# Recognition of a Thiodictyon DUF2442 Domain by an Antibody Fv

A histidine projected from a strand of the DUF2442 domain-containing protein of Thiodictyon, with an isoleucine and a cysteine on one side and a stretch rich in acidic residues on the other. This surface was the target for an antibody Fv. All structures and binding effects described here came from computation, and none was tested by experiment.

Target sequence: MTGSVKGKAVHFDDRFLHVELEDGRIISTPMLWYTDLQSATMRELKNCVFICHGTGIEWPDLDYHLSIESMLAFHSERQAA

Starting Fv: VH: QVQLQQSGPELVRPGASVKMSCKASGYDFNSKYMHWVKQRPGQALEWIGMIRARTGTATLNQKFRGKATLNVDKSSNTAYMQLSSLTSEDSAVYYCARFRSSSDYWGQGTTLTVSS VL: DIQMTQSPASLSASVGETVTITCRASENHFSIYTWYQQKQGKSPQLLVYNDYNPAEGVPSRFSGSGSGTQFSLKINSLQPEDFGGYFCQHKGEDYRTFGGGTKLEVK

Folding the sequences together gives this model.
Amino acid sequence: MTGSVKGKAVHFDDRFLHVELEDGRIISTPMLWYTDLQSATMRELKNCVFICHGTGIEWPDLDYHLSIESMLAFHSERQAA
Amino acid sequence: QVQLQQSGPELVRPGASVKMSCKASGYDFNSKYMHWVKQRPGQALEWIGMIRARTGTATLNQKFRGKATLNVDKSSNTAYMQLSSLTSEDSAVYYCARFRSSSDYWGQGTTLTVSS
Amino acid sequence: DIQMTQSPASLSASVGETVTITCRASENHFSIYTWYQQKQGKSPQLLVYNDYNPAEGVPSRFSGSGSGTQFSLKINSLQPEDFGGYFCQHKGEDYRTFGGGTKLEVK
């Protein structure tokens, strides 16, 4: 399925953000890509929810969100805005 | 109760600078972004940029680089925006806003008039 | 940079009609859209967040839909209080872009 990328679980470690997808894939991206997440406490990081029918992740304590599809994009585009 | 209270209207001359404020209350200011938005009379909203109070890190719309400077004072829960080298094109209402997914909070707006 | 095209720029309709306002993004990188109503002289009021979720207190006649680069706000059975300005916002991870607005007027 190459349409919407839908997540079902989020995990963290000190190096990576991991997102398990409904289709069985796991996307892992370096935590250092996400300055908003790097400065967050563990409590803030653990408080996340899926949004937009599972295509996005929101961190309410941080007013931050991430499109799961954007995790597939190369790093420089995500930081150019 | 979340409130964003903006500073009062400004009347300034071309070429000057102005600094406006947005005082936040009712939430954890330091962990959140504060956004700034411009709206000229009868015109669309323009996103100026955002700043995260915890880090002082600001991101600006490229159109406003060199025009706008964003700052925060964490001890007073206040965000600031400075506009420089003012022209008539800068006459607008300027909003501060906190964008949440399920709700937004907007200040009442600060009207800036640049008049020769 | 994402450019947003909102259409139509103005729209005349009667009470009881159904209208649709559309926003298109120049690139298919981001899919999170927010819709606002703005009455003259007021700050924007949130209608729909995260593409299709109604904000608290928003009547069920307002709905958001779309995918990819095109998102729409539908207003079923217009009421007198629905006339005014409407704006979309595309929410990127580190930037925001607003549509040009739609003025909805009573016919």
């Amino acid at each position: 399925m190459t349409g919407s990328v839908k997540g079902k679980a989020v995990h963290f470690d000190d190096r990576f953000l991991h997102v398990e997808l409904e289709d069985g894939r796991i996307i892992s991206t370096p935590m250092l890509w996400y300055t908003d997440l790097q400065s967050a406490t563990m409590r803030e990081l653990k408080n996340c929810v899926f949004i937009c029918h599972g295509t996005g992740i929101e961190w309410p304590d941080l007013d931050y969100h991430l499109s799961i599809e954007s995790m597939l994009a190369f790093h420089s585009e995500r930081q150019a805005a | 109760q979340v409130q964003l209270q903006q500073s009062g209207p400004e009347l300034v001359r071309p070429g000057a600078s102005v600094k406006m404020s947005c005082k936040a209350s009712g939430y954890d200011f330091n962990s959140k972004y504060m956004h700034w938005v411009k709206q000229r009379p009868g015109q669309a909203l323009e996103w100026i940029g955002m700043i995260r109070a915890r880090t002082g890190t600001a991101t600006l719309n490229q159109k406003f680089r060199g025009k706008a400077t964003l700052n925060v004072d964490k001890s007073s829960n206040t965000a600031y925006m400075q506009l420089s080298s003012l022209t008539s094109e800068d006459s607008a209402v300027y909003y501060c806003a906190r964008f949440r997914s399920s709700s937004d909070y907007w200040g009442q707006g600060t009207t800036l008039t640049v008049s020769s | 940079d994402i450019q947003m095209t909102q259409s139509p720029a103005s729209l005349s309709a009667s009470v009881g009609e159904t209208v649709t306002i559309t926003c298109r993004a120049s690139e298919n990188h981001f899919s999170i859209y927010t819709w606002y109503q703005q009455k003259q002289g007021k700050s924007p009021q949130l209608l729909v967040y995260n593409d299709y979720n109604p904000a608290e207190g928003v009547p069920s006649r307002f709905s958001g839909s779309g995918s990819g680069t095109q998102f729409s706000l539908k207003i079923n059975s217009l009421q007198p209080e629905d006339f005014g300005g409407y704006f979309c916002q595309h929410k990127g991870e580190d930037y925001r872009t607003f549509g040009g607005g739609t003025k909805l007027e009573v016919k």

Residues are numbered sequentially along each chain, rather than by an antibody scheme. Binder residues are marked VH or VL, and unmarked ones belong to the target. In the starting model, VH faced Asp36, Glu44, Glu58, Asp61 and Asp63, while VL covered Ile51, Cys52, His53 and His65. Each mutant was made from, and compared with, the best design up to that point, called the parent.

## 1. VH Tyr33→Lys

Evaluation of VH Tyr33→Lys suggested better binding. The CDR-H1 tyrosine had rested against Asp36 and hydrogen-bonded to it. Lysine formed a salt bridge with that aspartate and also reached the backbone of Asp63. A flexible cation probably suited this acidic patch better than a neutral ring, even though VH Ser31 and VH Arg52 lost hydrogen bonds to the target backbone. The mutant became the parent.

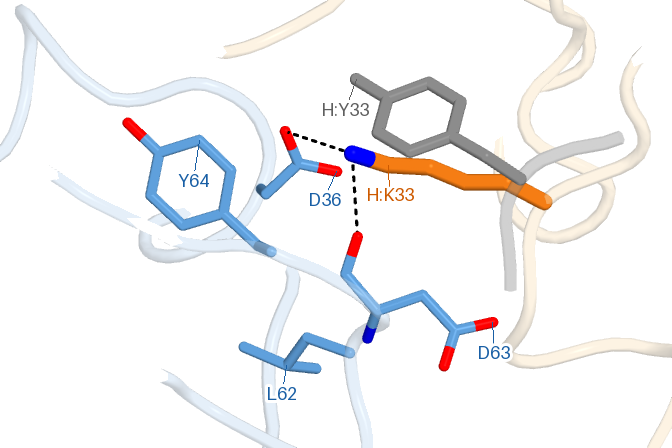
VH Tyr33→Lys near Asp36 and Asp63, with the old side chain gray, the new one orange and target residues blue. These views use one predicted model apiece and draw its polar contacts as dashes; only those that persist from model to model count as bonds in the text.

## 2. VL Asp94→Tyr

For VL Asp94→Tyr, predicted binding moved in neither direction. The CDR-L3 aspartate had lain close to the like charge of Asp36, and tyrosine exchanged that proximity for contact with Tyr64. Both changes looked chemically favorable, so the contacts did not account for the lack of benefit. The parent was kept.

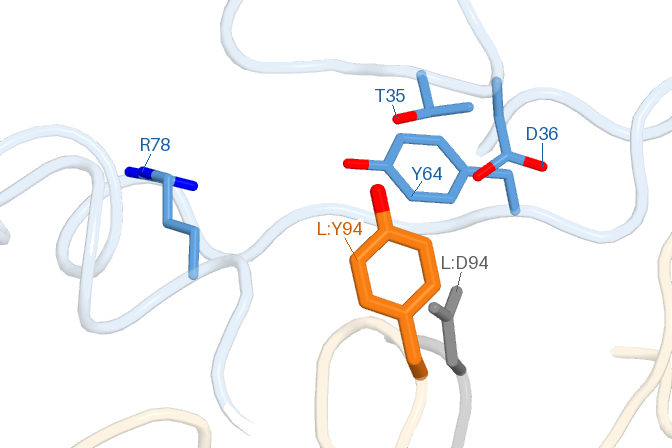
VL Asp94→Tyr with Asp36, Tyr64 and Arg78.

## 3. VH Arg54→Lys

Taken alone, VH Arg54→Lys appeared neutral in the model. Lysine preserved the CDR-H2 arginine's contact with Ser39, including a hydrogen bond to its backbone, but gave up the salt bridge to Glu44. VH Lys32 paired with that glutamate instead, which may have compensated. Arginine was retained.

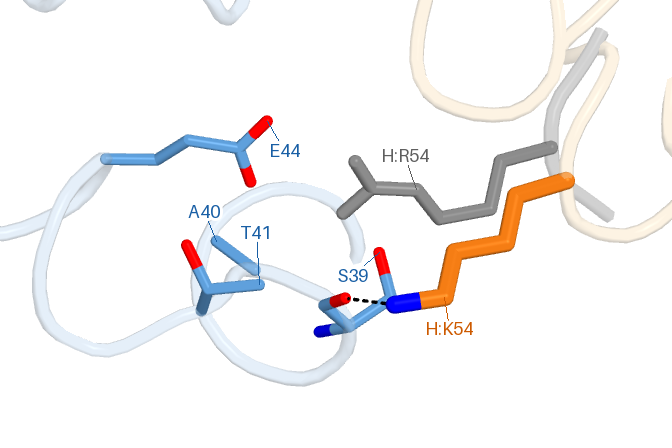
VH Arg54→Lys beside Ser39 and Glu44.

## 4. VL Tyr95→Thr

VL Tyr95→Thr was predicted to match the parent. The CDR-L3 tyrosine had only grazed the terminal Ala81, and threonine made no persistent contact. The ring evidently contributed little to recognition, and the replacement was not adopted.

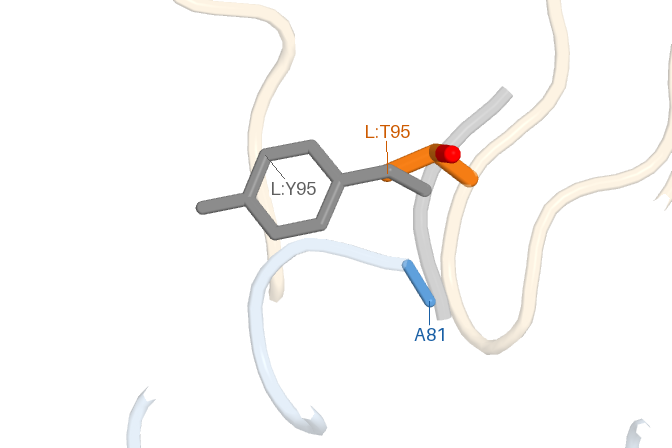
VL Tyr95→Thr near Ala81.

## 5. VL Lys91→Val

Modeling of VL Lys91→Val pointed to stronger binding. The CDR-L3 lysine had leaned on His65 and hydrogen-bonded to it through its own backbone. Valine kept only the nonpolar contact, and the pose shifted, bringing VL Asp51 and VL Tyr52 against Cys52. A compact, uncharged side chain may have let VL settle more favorably, offsetting hydrogen bonds lost here and at VL Gly92 and VL Glu93. This mutant became the parent.

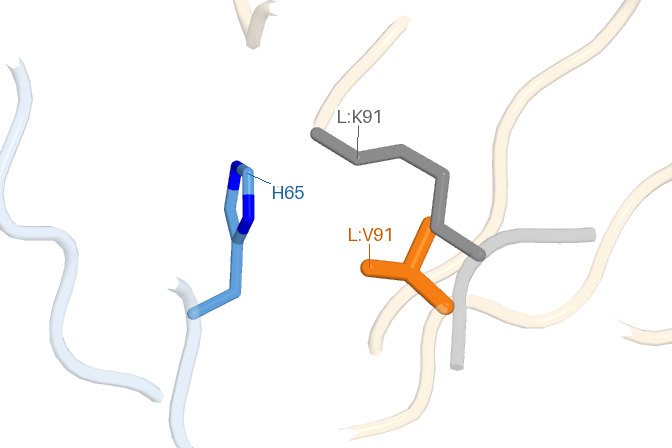
VL Lys91→Val beside His65.

## 6. VH Ser103→Lys

With VH Ser103→Lys, computed binding stayed about level. Neither side chain at this CDR-H3 position engaged the target consistently. Added positive charge apparently offered little without an acidic partner in reach, and serine remained.

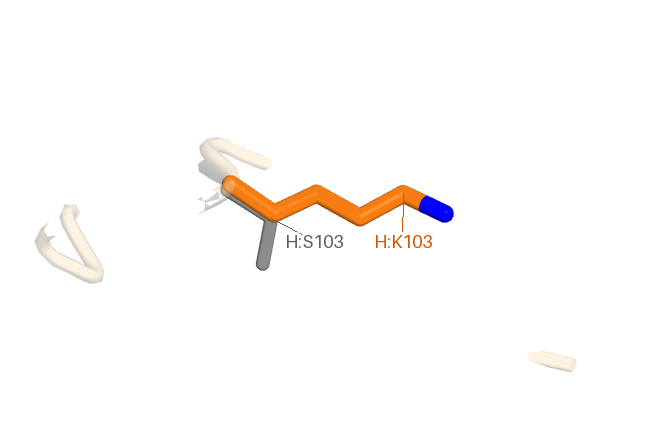
VH Ser103→Lys, with no target residue close enough to be drawn.

## 7. VL Asp51→Phe

By itself, VL Asp51→Phe appeared to disfavor binding in the model. The CDR-L2 aspartate had sat against Cys52, which phenylalanine merely brushed. VL Ile32 and VL Asn50 also lost their hold on Ile51. The bulky ring probably disturbed the fit of its neighbors, despite the hydrophobic surface nearby. It was discarded.

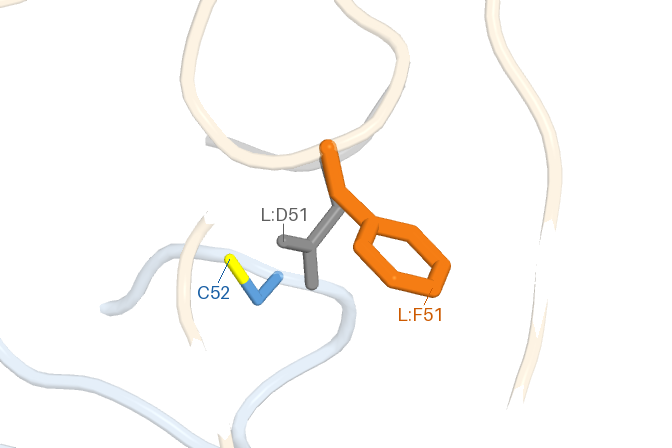
VL Asp51→Phe beside Cys52.

## 8. VL Ile32→Glu

VL Ile32→Glu was predicted to fall far below the parent. The CDR-L1 isoleucine had nestled among Ile51, Cys52, His65 and Ser67. Glutamate hydrogen-bonded to His65 but surrendered that packing and brought a negative charge near Glu58, while CDR-L2 lost contact with Cys52. Lost hydrophobic burial and charge repulsion probably acted together. Isoleucine was kept.

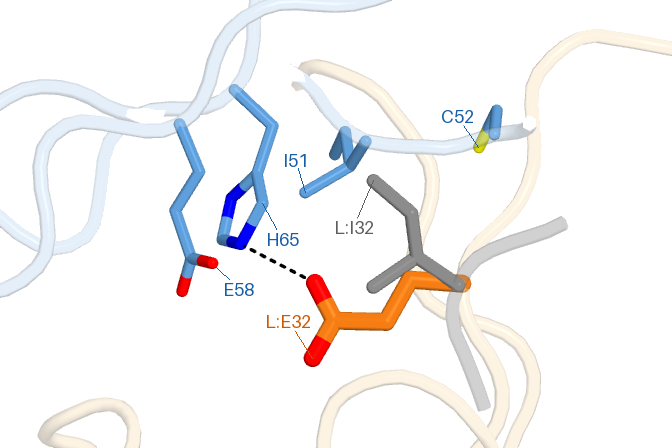
VL Ile32→Glu among Ile51, Cys52, Glu58 and His65, with the old binder laid onto the new pose.

## 9. VH Ser101→Lys

Assessment of VH Ser101→Lys suggested poorer binding. The CDR-H3 serine had hydrogen-bonded to Glu58 and His65. Lysine lay against Glu58 without forming a salt bridge, and VL contacts with Ile51 and Cys52 were thinned. The position seemed to reward a short, well-placed hydroxyl over a long cation, so the parent stood.

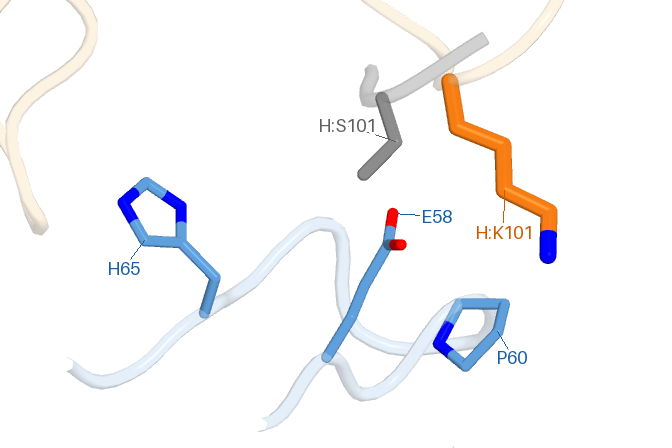
VH Ser101→Lys with Glu58, Pro60 and His65.

## 10. VH Arg54→Tyr

For VH Arg54→Tyr, the predicted trend was flat. In a shifted pose, tyrosine traded the arginine's bonds to Glu44 and the Ser39 backbone for a hydrogen bond to Asp36 and contact with both Asp36 and Ser39. As in the lysine mutant, VH Lys32 took over Glu44, perhaps explaining why this position tolerated such different side chains. Arginine again remained.

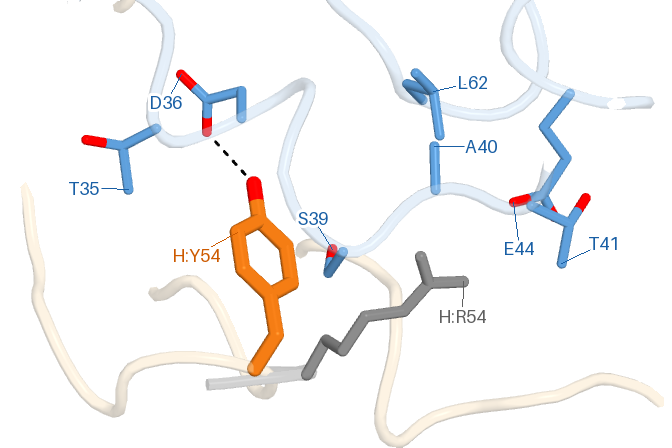
VH Arg54→Tyr near Asp36, Ser39 and Glu44.

## 11. VL Gly92→His

In isolation, VL Gly92→His appeared to leave modeled binding unchanged. The CDR-L3 glycine had made only glancing contact with His65, and histidine did no more with Ser70. There seemed to be room for a side chain but little for it to engage. The replacement was not carried forward.

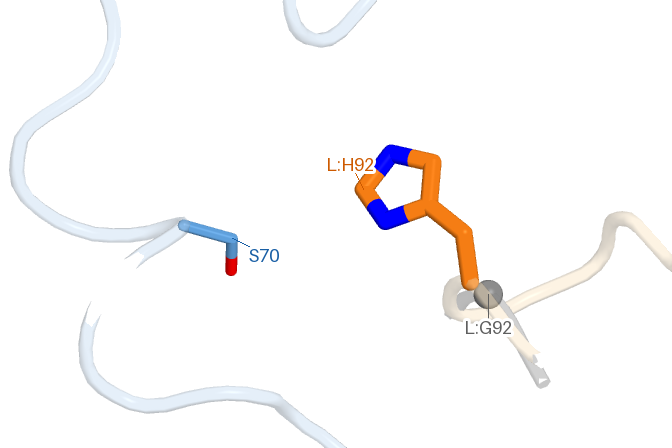
VL Gly92→His near Ser70.

## 12. VL Gly92→Pro

VL Gly92→Pro marked a predicted step down from the parent. Like glycine, proline only skimmed His65, but VL Asn50 lost its hydrogen bond to Glu58, and contacts with Ile51 and Cys52 also lapsed. Because histidine had been tolerated, proline's constraint on the backbone was a likelier cause than size. Glycine stayed.

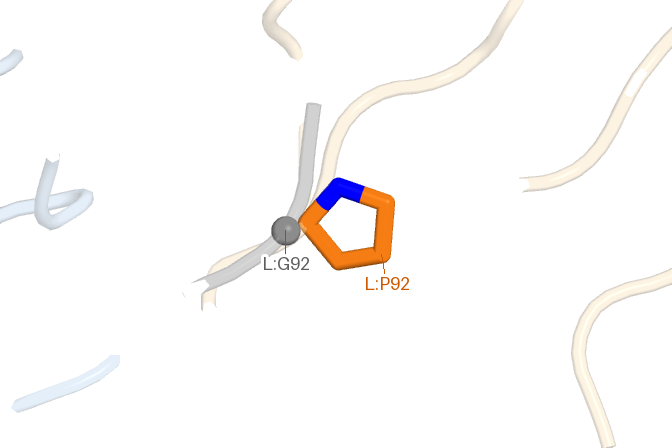
VL Gly92→Pro, with no target residue within drawing range.

## 13. VH Ser31→Asn

Calculations on VH Ser31→Asn indicated weaker binding. The CDR-H1 serine had just reached Asp61, whereas asparagine found no steady partner. The pose shifted, VH Lys32 lost its hydrogen bond to the Asp61 backbone, and VH Arg54 released Ser39 and Glu44. The cost was probably indirect, since the serine's own contact was too slight to explain it. The parent was retained.

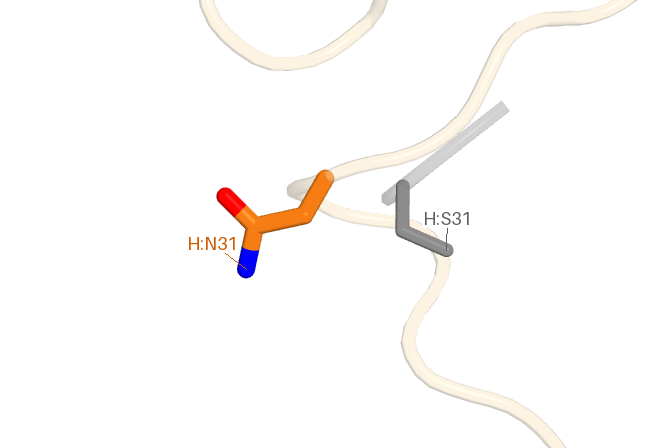
VH Ser31→Asn, with no target residue near enough to appear.

## 14. VL Phe30→Gly

After VL Phe30→Gly, predicted binding neither rose nor fell. The CDR-L1 ring had rested on Ser70, while glycine lay at the fringe of Ser67 and Glu69. New VH contacts with Asp61 and Asp63 may have balanced the loss, or the ring may have contributed little in this pose. Phenylalanine was kept.

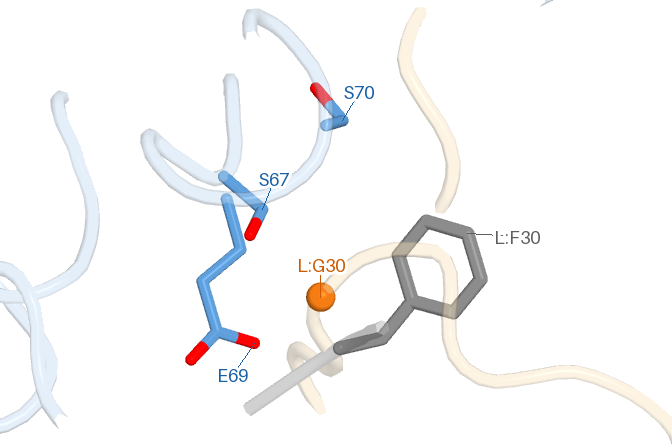
VL Phe30→Gly near Ser67, Glu69 and Ser70.

## 15. VH Arg52→Ile

On its own, VH Arg52→Ile appeared strongly unfavorable in the model. The CDR-H2 arginine had lain along Thr35 and Asp36, forming a salt bridge with the latter. Short, nonpolar isoleucine scarcely reached either. The pose shifted, and the salt bridge from VH Arg98 to Asp63 was also lost. Arginine's reach and charge probably anchored VH on this helix, and it was retained.

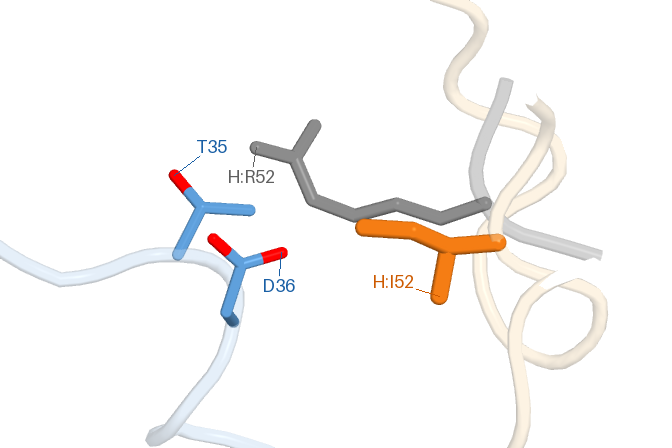
VH Arg52→Ile beside Thr35 and Asp36.

## 16. VH Lys32→Gly

VH Lys32→Gly was predicted to improve on the parent. The CDR-H1 lysine had hydrogen-bonded to the Asp61 backbone, and glycine did so through its own main chain. VH Ser31 regained its bond to that backbone, and VH Lys33 settled against Asp63. Removing the side chain may have let the loop fit more closely, outweighing the loss of the VH Arg98 salt bridge to Asp63 and the approach of VH Asp28 to Glu44. The replacement was adopted.

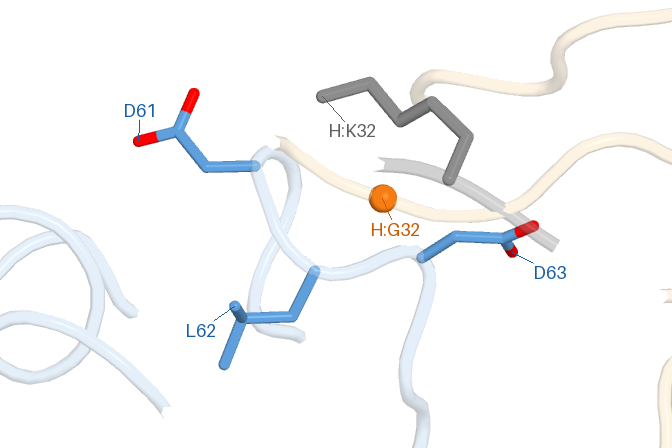
VH Lys32→Gly beside Asp61, Leu62 and Asp63.

## The resulting Fv

The best design combined VH Tyr33→Lys, VH Lys32→Gly and VL Lys91→Val. It was predicted to bind far better than the starting Fv, with a confidently modeled interface.

Final Fv: VH: QVQLQQSGPELVRPGASVKMSCKASGYDFNSGKMHWVKQRPGQALEWIGMIRARTGTATLNQKFRGKATLNVDKSSNTAYMQLSSLTSEDSAVYYCARFRSSSDYWGQGTTLTVSS VL: DIQMTQSPASLSASVGETVTITCRASENHFSIYTWYQQKQGKSPQLLVYNDYNPAEGVPSRFSGSGSGTQFSLKINSLQPEDFGGYFCQHVGEDYRTFGGGTKLEVK

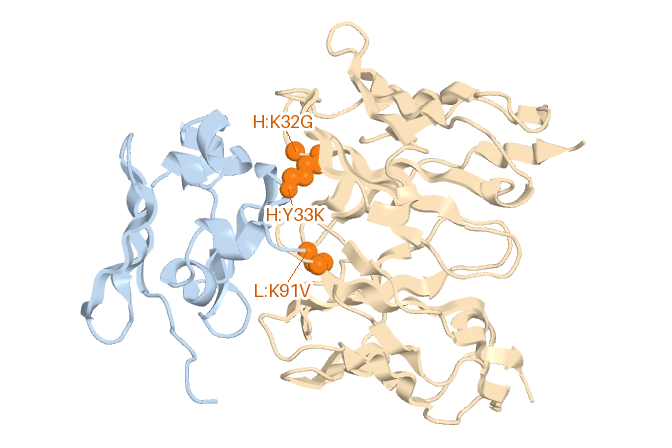
The whole final complex, with the target pale blue, the binder pale orange and side chains that differ from the start as orange spheres.

## What the predictions favored

On the acidic side, the predictions favored long cations placed to pair directly with a carboxylate, above all VH Lys33 and VH Arg52 at Asp36. VH Arg100 and VL Arg96 paired with Asp61 and Asp63 in the final model, although neither was varied. VH position 54 was more permissive, at least while VH Lys32 could cover Glu44. Small residues were preferred at VH Ser31 and VH Gly32, along the Asp61 backbone, and at VH Ser101, facing Glu58.

Around Ile51 and His65, the models favored aliphatic side chains, namely VL Ile32 and VL Val91. They disfavored an acid at VL position 32, a bulky ring at VL 51, proline at VL 92, asparagine at VH 31, lysine at VH 101 and a short hydrophobe at VH 52. Although the site was acidic, positive charge was expected to help only where it reached a partner without disturbing the surrounding fit.